Side-chain swaps in a nanobody against a KilA-N domain protein

The target was a KilA-N DNA-binding domain-containing protein from unclassified Candidatus Omnitrophota.

Target sequence: MLREDKVIEKIIMKDGKLAISAKDLAGLYKVDESTVVGVIEQKENDFPADFAIKDRDGYFLTESGVAIMLSFLNSDYIAQVNIMALRIFRRIRELFSEYDNGLSAKMIELERKIDGSKDMTSKH

Starting nanobody, numbered sequentially like the target: DVQLQASGGGSVQAGGSLRLSCVASQNLERIFRVGWYRQVPGSQRERVALIGVERTVYAGSVEGRFTISRDNAKNSIYLQMNNLKPEDSAVYYCRASRFDTYWGQGTQVTVSS

Predicted structure:
Amino acid sequence: MLREDKVIEKIIMKDGKLAISAKDLAGLYKVDESTVVGVIEQKENDFPADFAIKDRDGYFLTESGVAIMLSFLNSDYIAQVNIMALRIFRRIRELFSEYDNGLSAKMIELERKIDGSKDMTSKH
Amino acid sequence: DVQLQASGGGSVQAGGSLRLSCVASQNLERIFRVGWYRQVPGSQRERVALIGVERTVYAGSVEGRFTISRDNAKNSIYLQMNNLKPEDSAVYYCRASRFDTYWGQGTQVTVSS
């Protein structure tokens, strides 16, 4: 069973955006990395260039890149992984928004329930 | 745990420039928010500059003069401080957050008129 903490640990910052490597995403999908890279590189797919970042370490999919992956990789398991991943991308983006509000407090509490993170409002 | 080491402070005349550096002990690509804060004795620590997800913000008093940047390859966070004013004199602290928050030790900036 896929655990949210296993997805969370794969999410990084790349060029100011939340992202996941094609290698890590393929691992979560239980497919070869070449399957994910193939989706990005296949010309007939018209994969939006700004939905992935390429550097010397390989490809990284932005939140938008992960969102459209189901249009190319159609399975119930990959759909479940994607739903979880996209919820986590959104939660991290909301937690680390410059605009703090009551929703941010709720997101902090939900995060504590999911991975046991320290209370971000702790006294020091 | 991520340890942060701040450096680059010093004394400078008004109108001058300084570049603060903050080196992380671990990979910054896992860090969602970085920032620089400053504190004068007797006051609360105030946010100077912050890079979050898809957004960079500055305190109004430094906008146009200061530039925050991060370089994940060097595990470093920078604050370029131009056209410095005596009001910018403070101890500057870097900050990095994934879900926990980590603080660097302060580096003193002193701007003389």

Every structure and outcome here was predicted by computer, and no binding was measured.

Round 1 applied Gly52Thr/Arg95His/Ser97Thr to the starting nanobody, the first reference. Gly52 in CDR2 grazed target Met13, Gly16 and Phe96; in CDR3, Ser97 grazed the same Phe96 and Arg95 had no lasting contact. The set was computed to be favorable and became the reference. In a shifted pose, Thr52 hydrogen-bonded to the backbone of target Phe96 and Thr97 packed against that residue. Threonine offers both a hydroxyl and a methyl, which may have outweighed packing lost elsewhere, though no swap was tested alone.

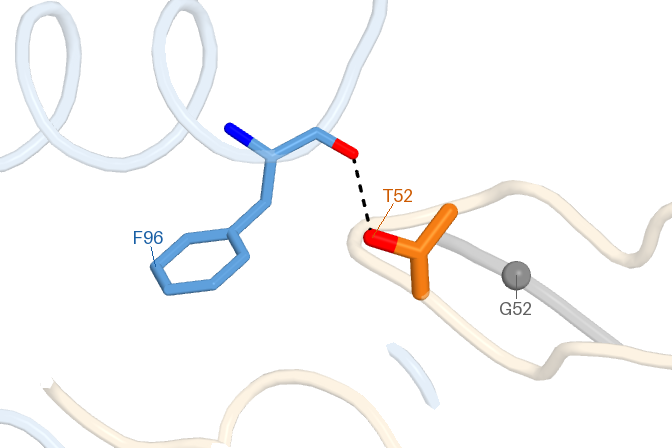
Gly52Thr beside target Phe96, with the old side chain gray, the new one orange and the target blue. The close-ups each come from a single predicted structure, whose polar contacts are dashed; only those that persist from model to model count as bonds in the text.

Round 2 tried Val53Ile/Val57Ile/Thr101Ser. Val53 in CDR2 lay against target Leu18 and Phe96, while the other two had no stable partners. Computed to be favorable, this variant became the reference. Ile53 additionally reached target Met13, Ile92 and Arg93, whereas Ile57 and Ser101 made only glancing contacts. The pose adjusted, bringing binder Leu50 and Thr52 onto target Asp100. Isoleucine's extra carbon plausibly filled a largely hydrophobic patch better.

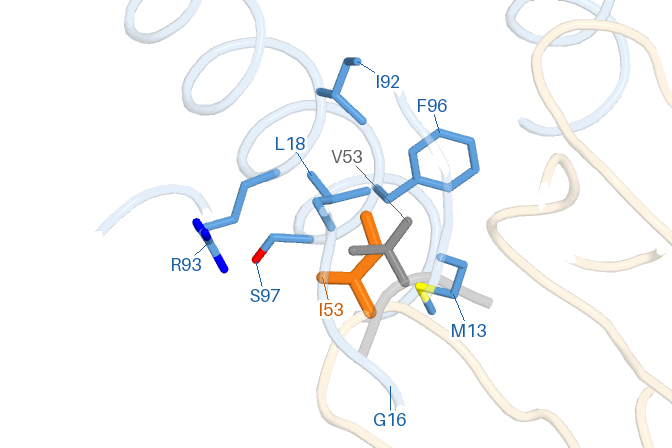
Val53Ile among target Met13, Leu18, Ile92, Arg93 and Phe96.

Round 3 made Arg33Gly/Thr97Val/Asp100Val. Arg33 in CDR1 rested on target Phe96 and Tyr99 and formed a salt bridge with target Asp100. Thr97 also touched that Phe96, while the binder's own Asp100 had no regular partner. The result was computed to be unfavorable. Val97 added packing on target Tyr99, but Gly33 only brushed Phe96. Removing that side chain altogether may have cost packing and loosened the loop.

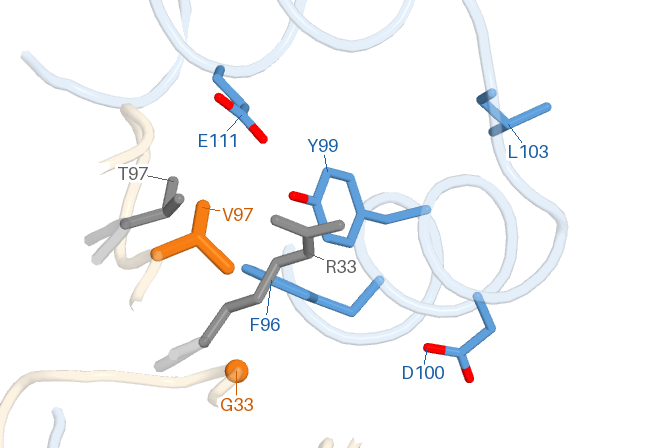
Thr97Val and Arg33Gly near target Phe96, Tyr99 and Asp100.

Round 4 introduced Glu29Phe/Ile31Arg/Arg55Leu. In CDR1, Glu29 touched target Ile12, paired backbones with Met13 and formed a salt bridge to Lys14, while Ile31 skimmed that Met13. Arg55 in CDR2 hydrogen-bonded to target Asn101. These swaps were computed to be strongly unfavorable. The nanobody docked differently, with Arg31 on target Lys43 and Asp46 and the other two disengaged, suggesting that CDR1 had lost its anchorage.

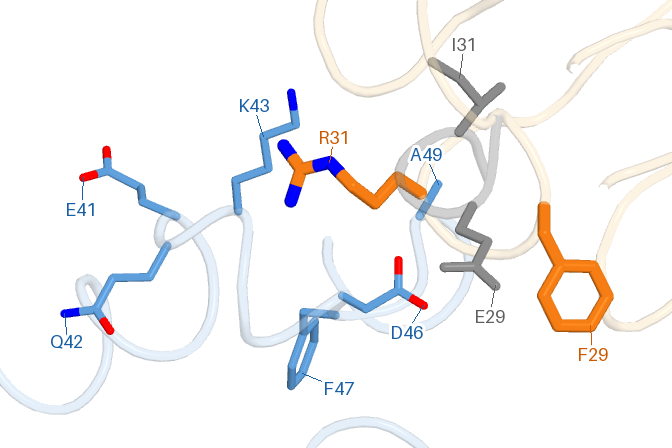
Ile31Arg and Glu29Phe near target Lys43 and Asp46, with the reference overlaid on the variant's pose.

Round 5 tested Arg33Phe/Ile53Leu/Phe99Gly. Arg33 and Ile53 both contacted target Phe96, and Phe99 in CDR3 lay against target Ile8, Ile92 and Met120. The combination was computed to be highly unfavorable. No reliable pose emerged, so contacts could not explain the result, although deleting an aromatic ring from a hydrophobic surface was one plausible cost.

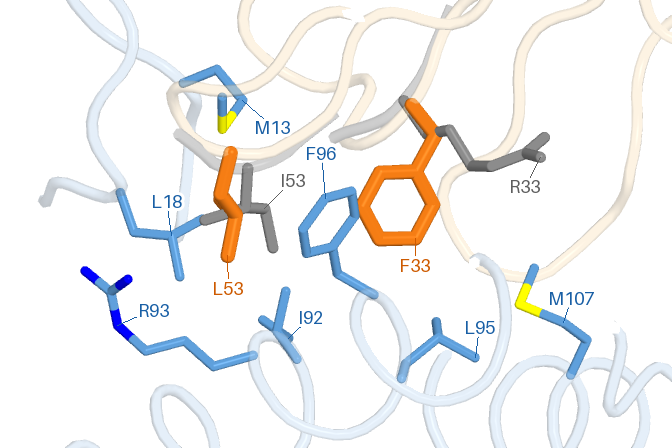
Ile53Leu and Arg33Phe with target Met13, Leu18, Ile92 and Phe96.

Round 6 altered CDR2 with Glu54Ala/Arg55Gln. Glu54 shared a backbone hydrogen bond with target Gly16 and leaned on Lys17; Arg55 bonded to target Asn101. The pair was computed to be very unfavorable. Ala54 merely grazed target Asp100, and Gln55 held nothing. Alanine can make the same backbone bond, so its loss suggested that one or both charged side chains had helped position the loop.

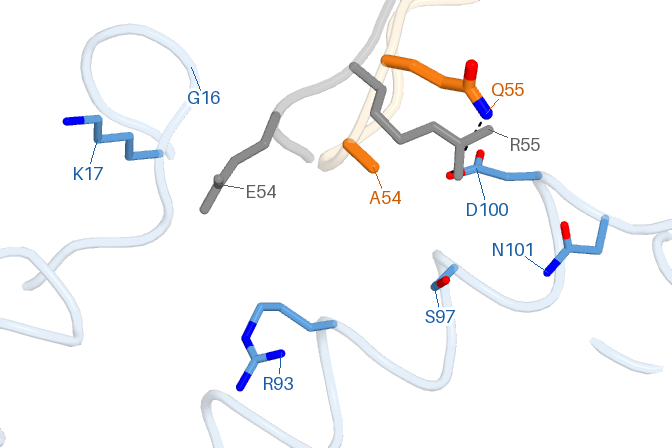
Glu54Ala and Arg55Gln near target Gly16, Lys17, Asp100 and Asn101.

Round 7 brought Arg55Lys/Arg98Leu/Ser101Lys. Arg98 in CDR3 hydrogen-bonded to the backbone of target Ile8 and Ile11, Arg55 bonded to target Asn101, and Ser101 skimmed target Tyr99. This was computed to be unfavorable by a wide margin. The new residues made faint contacts at most, and binder Phe99 slipped off target Ile8 and Ile92. Leucine's side chain cannot donate hydrogen bonds, which probably helped unseat CDR3.

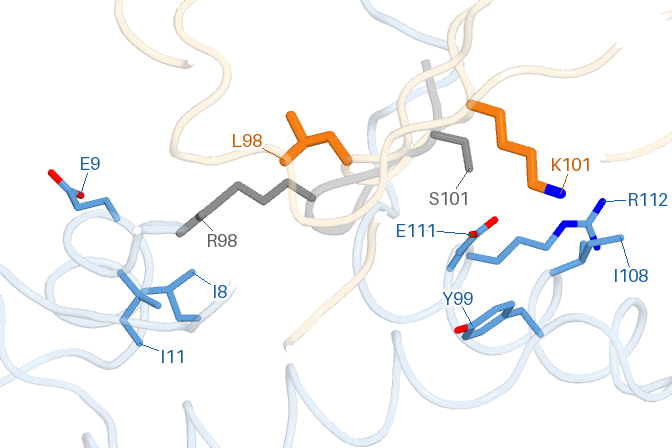
Arg98Leu and Ser101Lys with target Ile8, Ile11, Tyr99 and Glu111.

In round 8, Glu54Leu/Arg98Lys replaced two residues that bonded to the target backbone, the first at Gly16 and the second at Ile8 and Ile11. The change was computed to be strongly unfavorable, and the nanobody could not be placed with confidence. Lysine kept the charge but perhaps could not bridge two backbone sites as arginine's broad guanidinium did; Leu54 may equally have contributed.

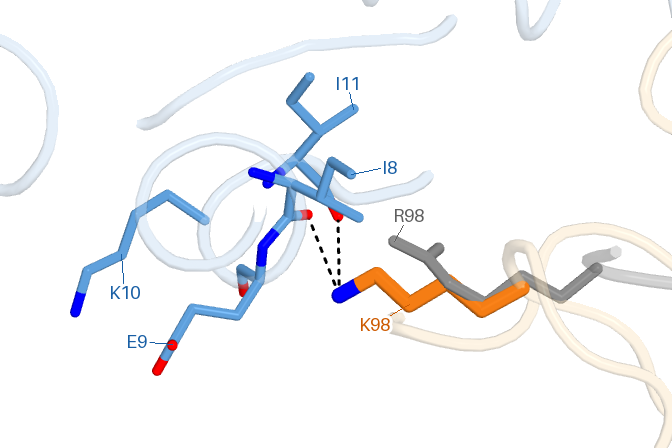
Arg98Lys beside target Ile8, Glu9, Lys10 and Ile11.

Round 9 combined Thr52Lys/Ile53Val/Phe99Tyr. Thr52 hydrogen-bonded to target Asp100, Ile53 filled the patch around target Leu18, and Phe99 covered target Ile8 and Ile92. Together the swaps were computed to be highly unfavorable. With no dependable pose, poorer hydrophobic fit from the shorter valine or the added hydroxyl remained only a guess.

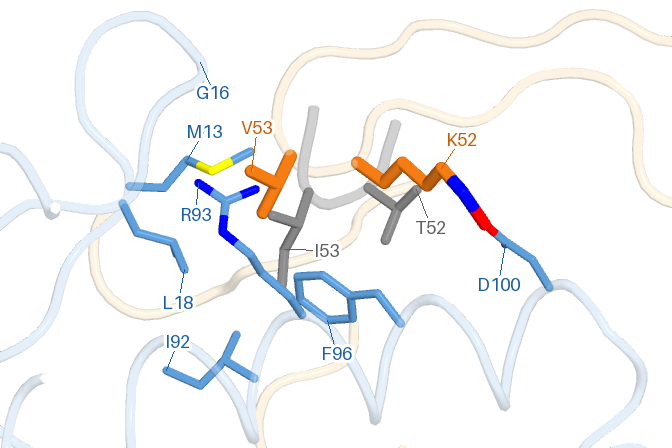
Ile53Val and Thr52Lys near target Leu18, Phe96 and Asp100.

Round 10 tried Leu50Trp/Ile53Tyr/Arg98Leu. Leu50 in CDR2 touched target Asp100, Ile53 occupied its hydrophobic patch, and Arg98 held the target backbone. The outcome was computed to be very unfavorable. In a different docking arrangement, Trp50 met target Glu98 and Tyr99, Tyr53 kept only target Met13 and Phe96, and Leu98 met target Ile8 and Arg91. Extra bulk and the missing arginine may both have displaced the nanobody.

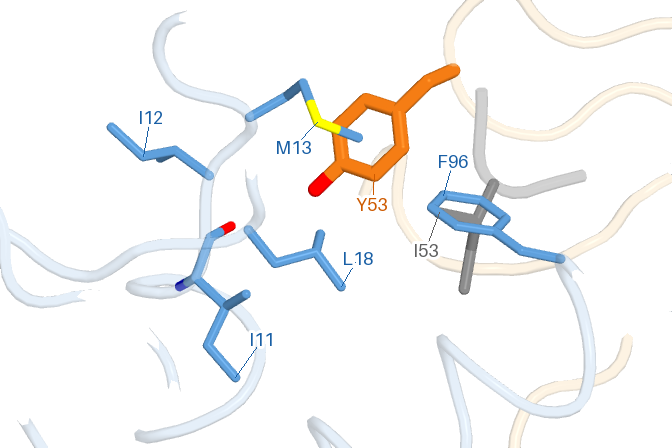
Ile53Tyr near target Met13, Leu18 and Phe96, with the reference overlaid on the variant's pose.

Round 11 made Ile53Asn/Asp100Ile/Ser101Gly. Of these binder residues, only Ile53 was firmly engaged, among target Met13, Leu18, Ile92, Arg93 and Phe96. The variant was computed to be strongly unfavorable and yielded no trustworthy complex. A polar amide probably suited those oily surroundings poorly.

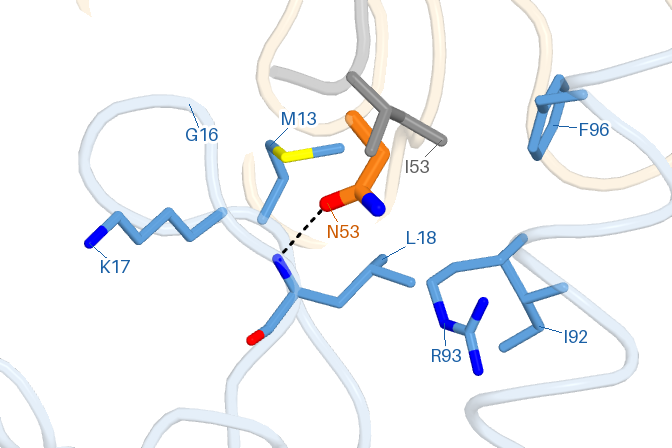
Ile53Asn among target Met13, Leu18, Ile92 and Phe96.

Round 12 introduced Phe32Asn/Leu50Val/Thr97Asp. Phe32 in CDR1 nestled among target Ile11, Ile12, Leu18, Ile92 and Phe96; Leu50 touched target Asp100, and Thr97 target Phe96. Computed to be highly unfavorable, the set left the pose uncertain. Losing the central ring and putting a charge beside target Phe96 were both plausible causes.

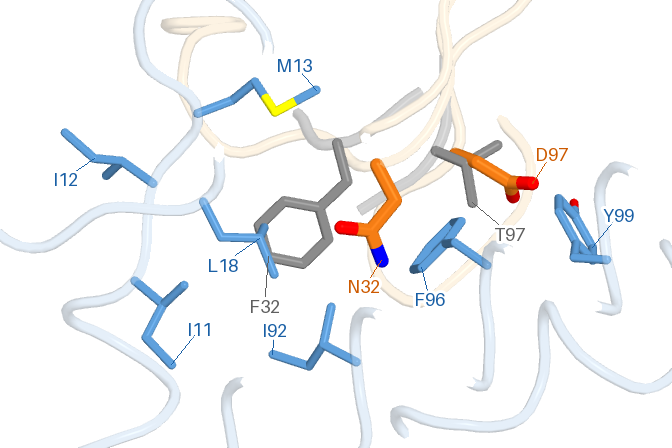
Phe32Asn and Thr97Asp near target Ile11, Leu18 and Phe96, with the variant overlaid on the reference pose.

Round 13 grouped Phe32Asn/Ile53Val/Phe99Tyr, at three positions that converged on target Ile92, one from each CDR. This too was computed to be very unfavorable. No convincing pose formed, perhaps because each swap made the hydrophobic cluster smaller or more polar.

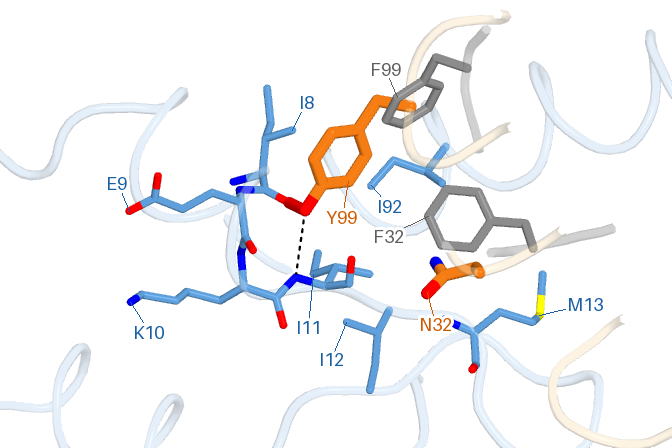
Phe99Tyr and Phe32Asn with target Ile8, Ile11 and Ile92.

Round 14 tested Ile53Val/Arg55Gln/Phe99Leu. Ile53 and Phe99 covered the target's hydrophobic surface, while Arg55 bonded to target Asn101. The swaps were computed to be unfavorable. Val53 retained only target Leu18 and Arg93, Gln55 brushed target Ser97, and Leu99 scarcely reached target Ile8. The smaller side chains apparently lacked the necessary reach.

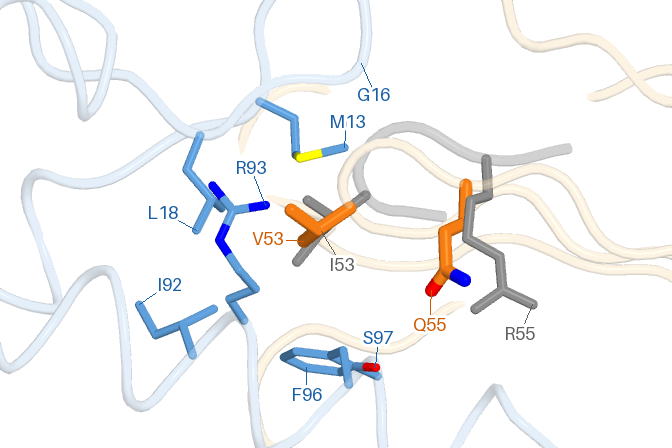
Ile53Val and Arg55Gln near target Leu18, Arg93 and Ser97.

Round 15 applied Glu29Leu/Ile31Val/Phe99Ser. Glu29 engaged target Ile12 through Lys14, Ile31 skimmed target Met13, and Phe99 covered target Ile8 and Ile92. The effect was computed to be strongly unfavorable, with the docking unresolved. Removing a salt bridge and an aromatic contact together may have been responsible.

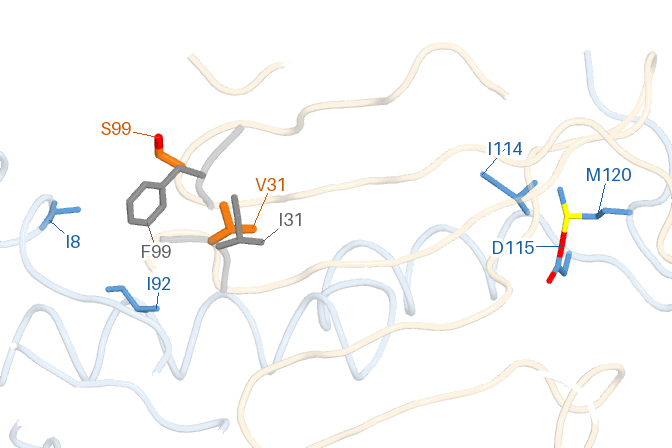
Phe99Ser and Ile31Val, with target Ile8, Ile92 and Met120.

Round 16 brought Phe32Lys/Arg98Asn/Asp100Tyr. Phe32 sat in the hydrophobic cluster, Arg98 bonded to target Ile8 and Ile11, and binder Asp100 had no steady partner. The trio was computed to be highly unfavorable. No reliable placement was found, but burying lysine would likely be costly, and asparagine has far less reach than arginine.

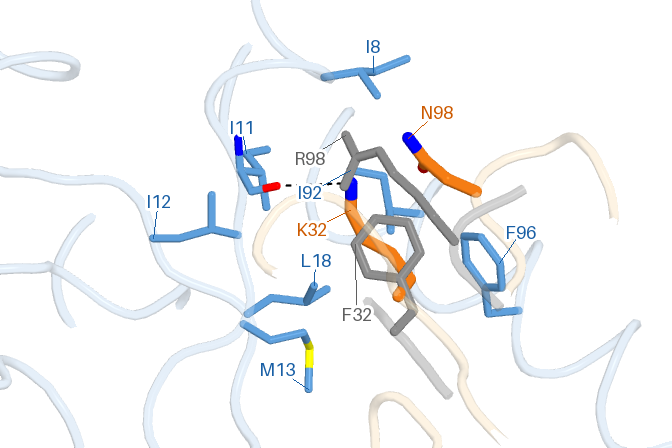
Phe32Lys and Arg98Asn near target Ile8, Ile11, Leu18 and Phe96.

Round 17 tried Arg33Lys/Thr52Lys/Ile57Val. All three old residues met target Asp100, by a salt bridge, a hydrogen bond and a light touch respectively. The change was computed to be unfavorable. Lys33 still packed on target Phe96, Lys52 only skimmed target Phe96 through Glu98, and Val57 lost contact. Binder Leu50 and Arg55 also lost their partners, so the long lysine at 52 may have pushed CDR2 aside.

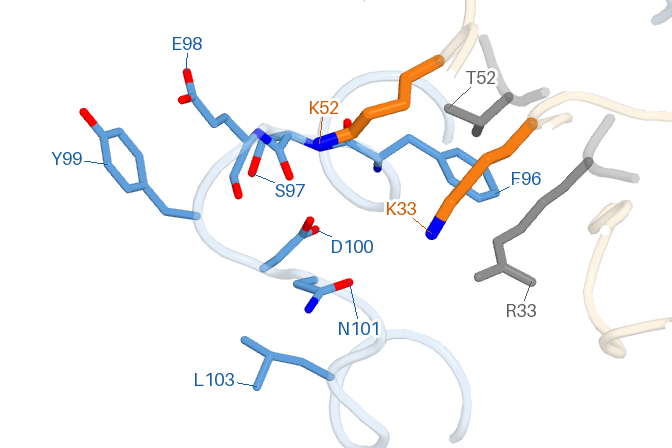
Thr52Lys and Arg33Lys near target Phe96, Glu98 and Asp100.

Round 18 made Ile31Val/Arg33Leu/Phe99Leu. Ile31 grazed target Met13, Arg33 engaged target Phe96, Tyr99 and Asp100, and Phe99 lay on target Ile8, Ile92 and Met120. This set was computed to be very unfavorable. Val31 still grazed Met13 and Leu33 kept the aromatic contacts, but the hold on target Asp100 was lost and Leu99 hardly touched target Ile8. As in round 14, leucine seemed a poor substitute for the ring.

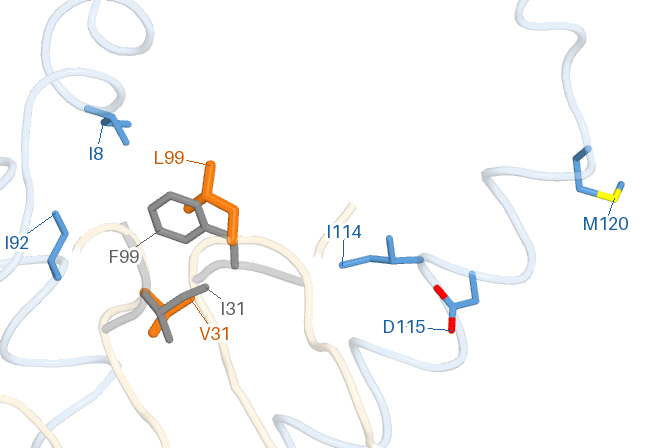
Phe99Leu and Ile31Val, with target Ile8, Ile92 and Met120.

Round 19 paired Ile31Tyr/Arg33Ser. Ile31 lightly touched target Met13, and Arg33 packed on target Phe96 and Tyr99 while bridging to Asp100. The pair was computed to be favorable and became the reference. Tyr31 remained peripheral and Ser33 packed on target Phe96, while the salt bridge from position 33 and Thr52's hydrogen bond to target Asp100 disappeared. These contacts did not readily explain the gain, though they showed that Arg33's bridge was dispensable in this setting.

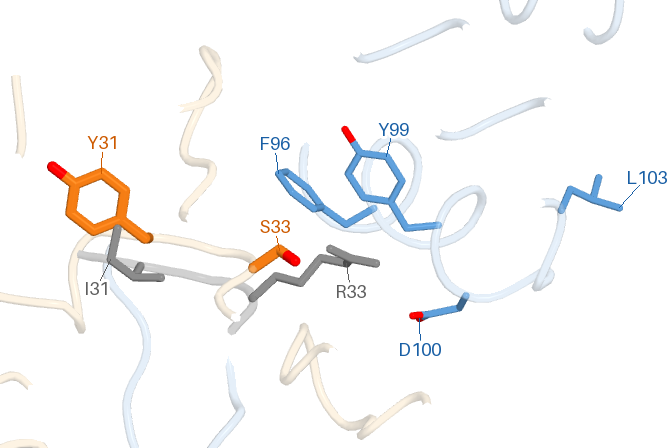
Arg33Ser and Ile31Tyr, with target Phe96, Tyr99 and Asp100.

That design was the best overall. It carried Ile31Tyr/Arg33Ser/Gly52Thr/Val53Ile/Val57Ile/Arg95His/Ser97Thr/Thr101Ser, together computed to be strongly favorable relative to the start, with a confidently predicted interface.

Final sequence: DVQLQASGGGSVQAGGSLRLSCVASQNLERYFSVGWYRQVPGSQRERVALITIERTIYAGSVEGRFTISRDNAKNSIYLQMNNLKPEDSAVYYCHATRFDSYWGQGTQVTVSS

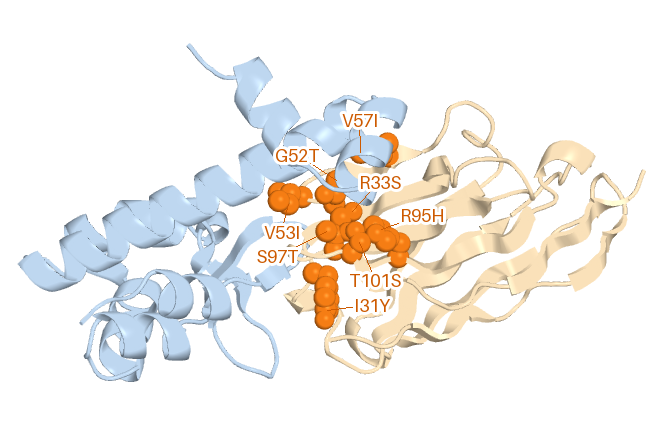
The final complex, with the target pale blue, the binder pale orange and side chains that differ from the start as orange spheres.

The predictions favored covering the target's hydrophobic surface of Ile8, Ile11, Met13, Leu18, Ile92 and Phe96 with phenylalanines at binder positions 32 and 99 and isoleucine at 53. Small hydroxyl-bearing residues suited the nearby positions 33, 52 and 97, with Ser33 and Thr97 packing on target Phe96.

Around this core, they favored polar anchors on the target backbone: binder Arg98 to Ile8 and Ile11, Arg30 to Glu9, and the main chains of Glu29 and Glu54 to Met13 and Gly16. In the final model, binder Glu29, Glu54 and Arg55 also formed salt bridges with target Lys14, Arg93 and Asp100 respectively. Because swaps always came in groups, each preference remained an inference. With that caution, the predictions argued against smaller or more polar residues at 32, 53 and 99, a bulky aromatic at 53, lysine at 52, and replacing the charged residues at 29, 54, 55 and 98.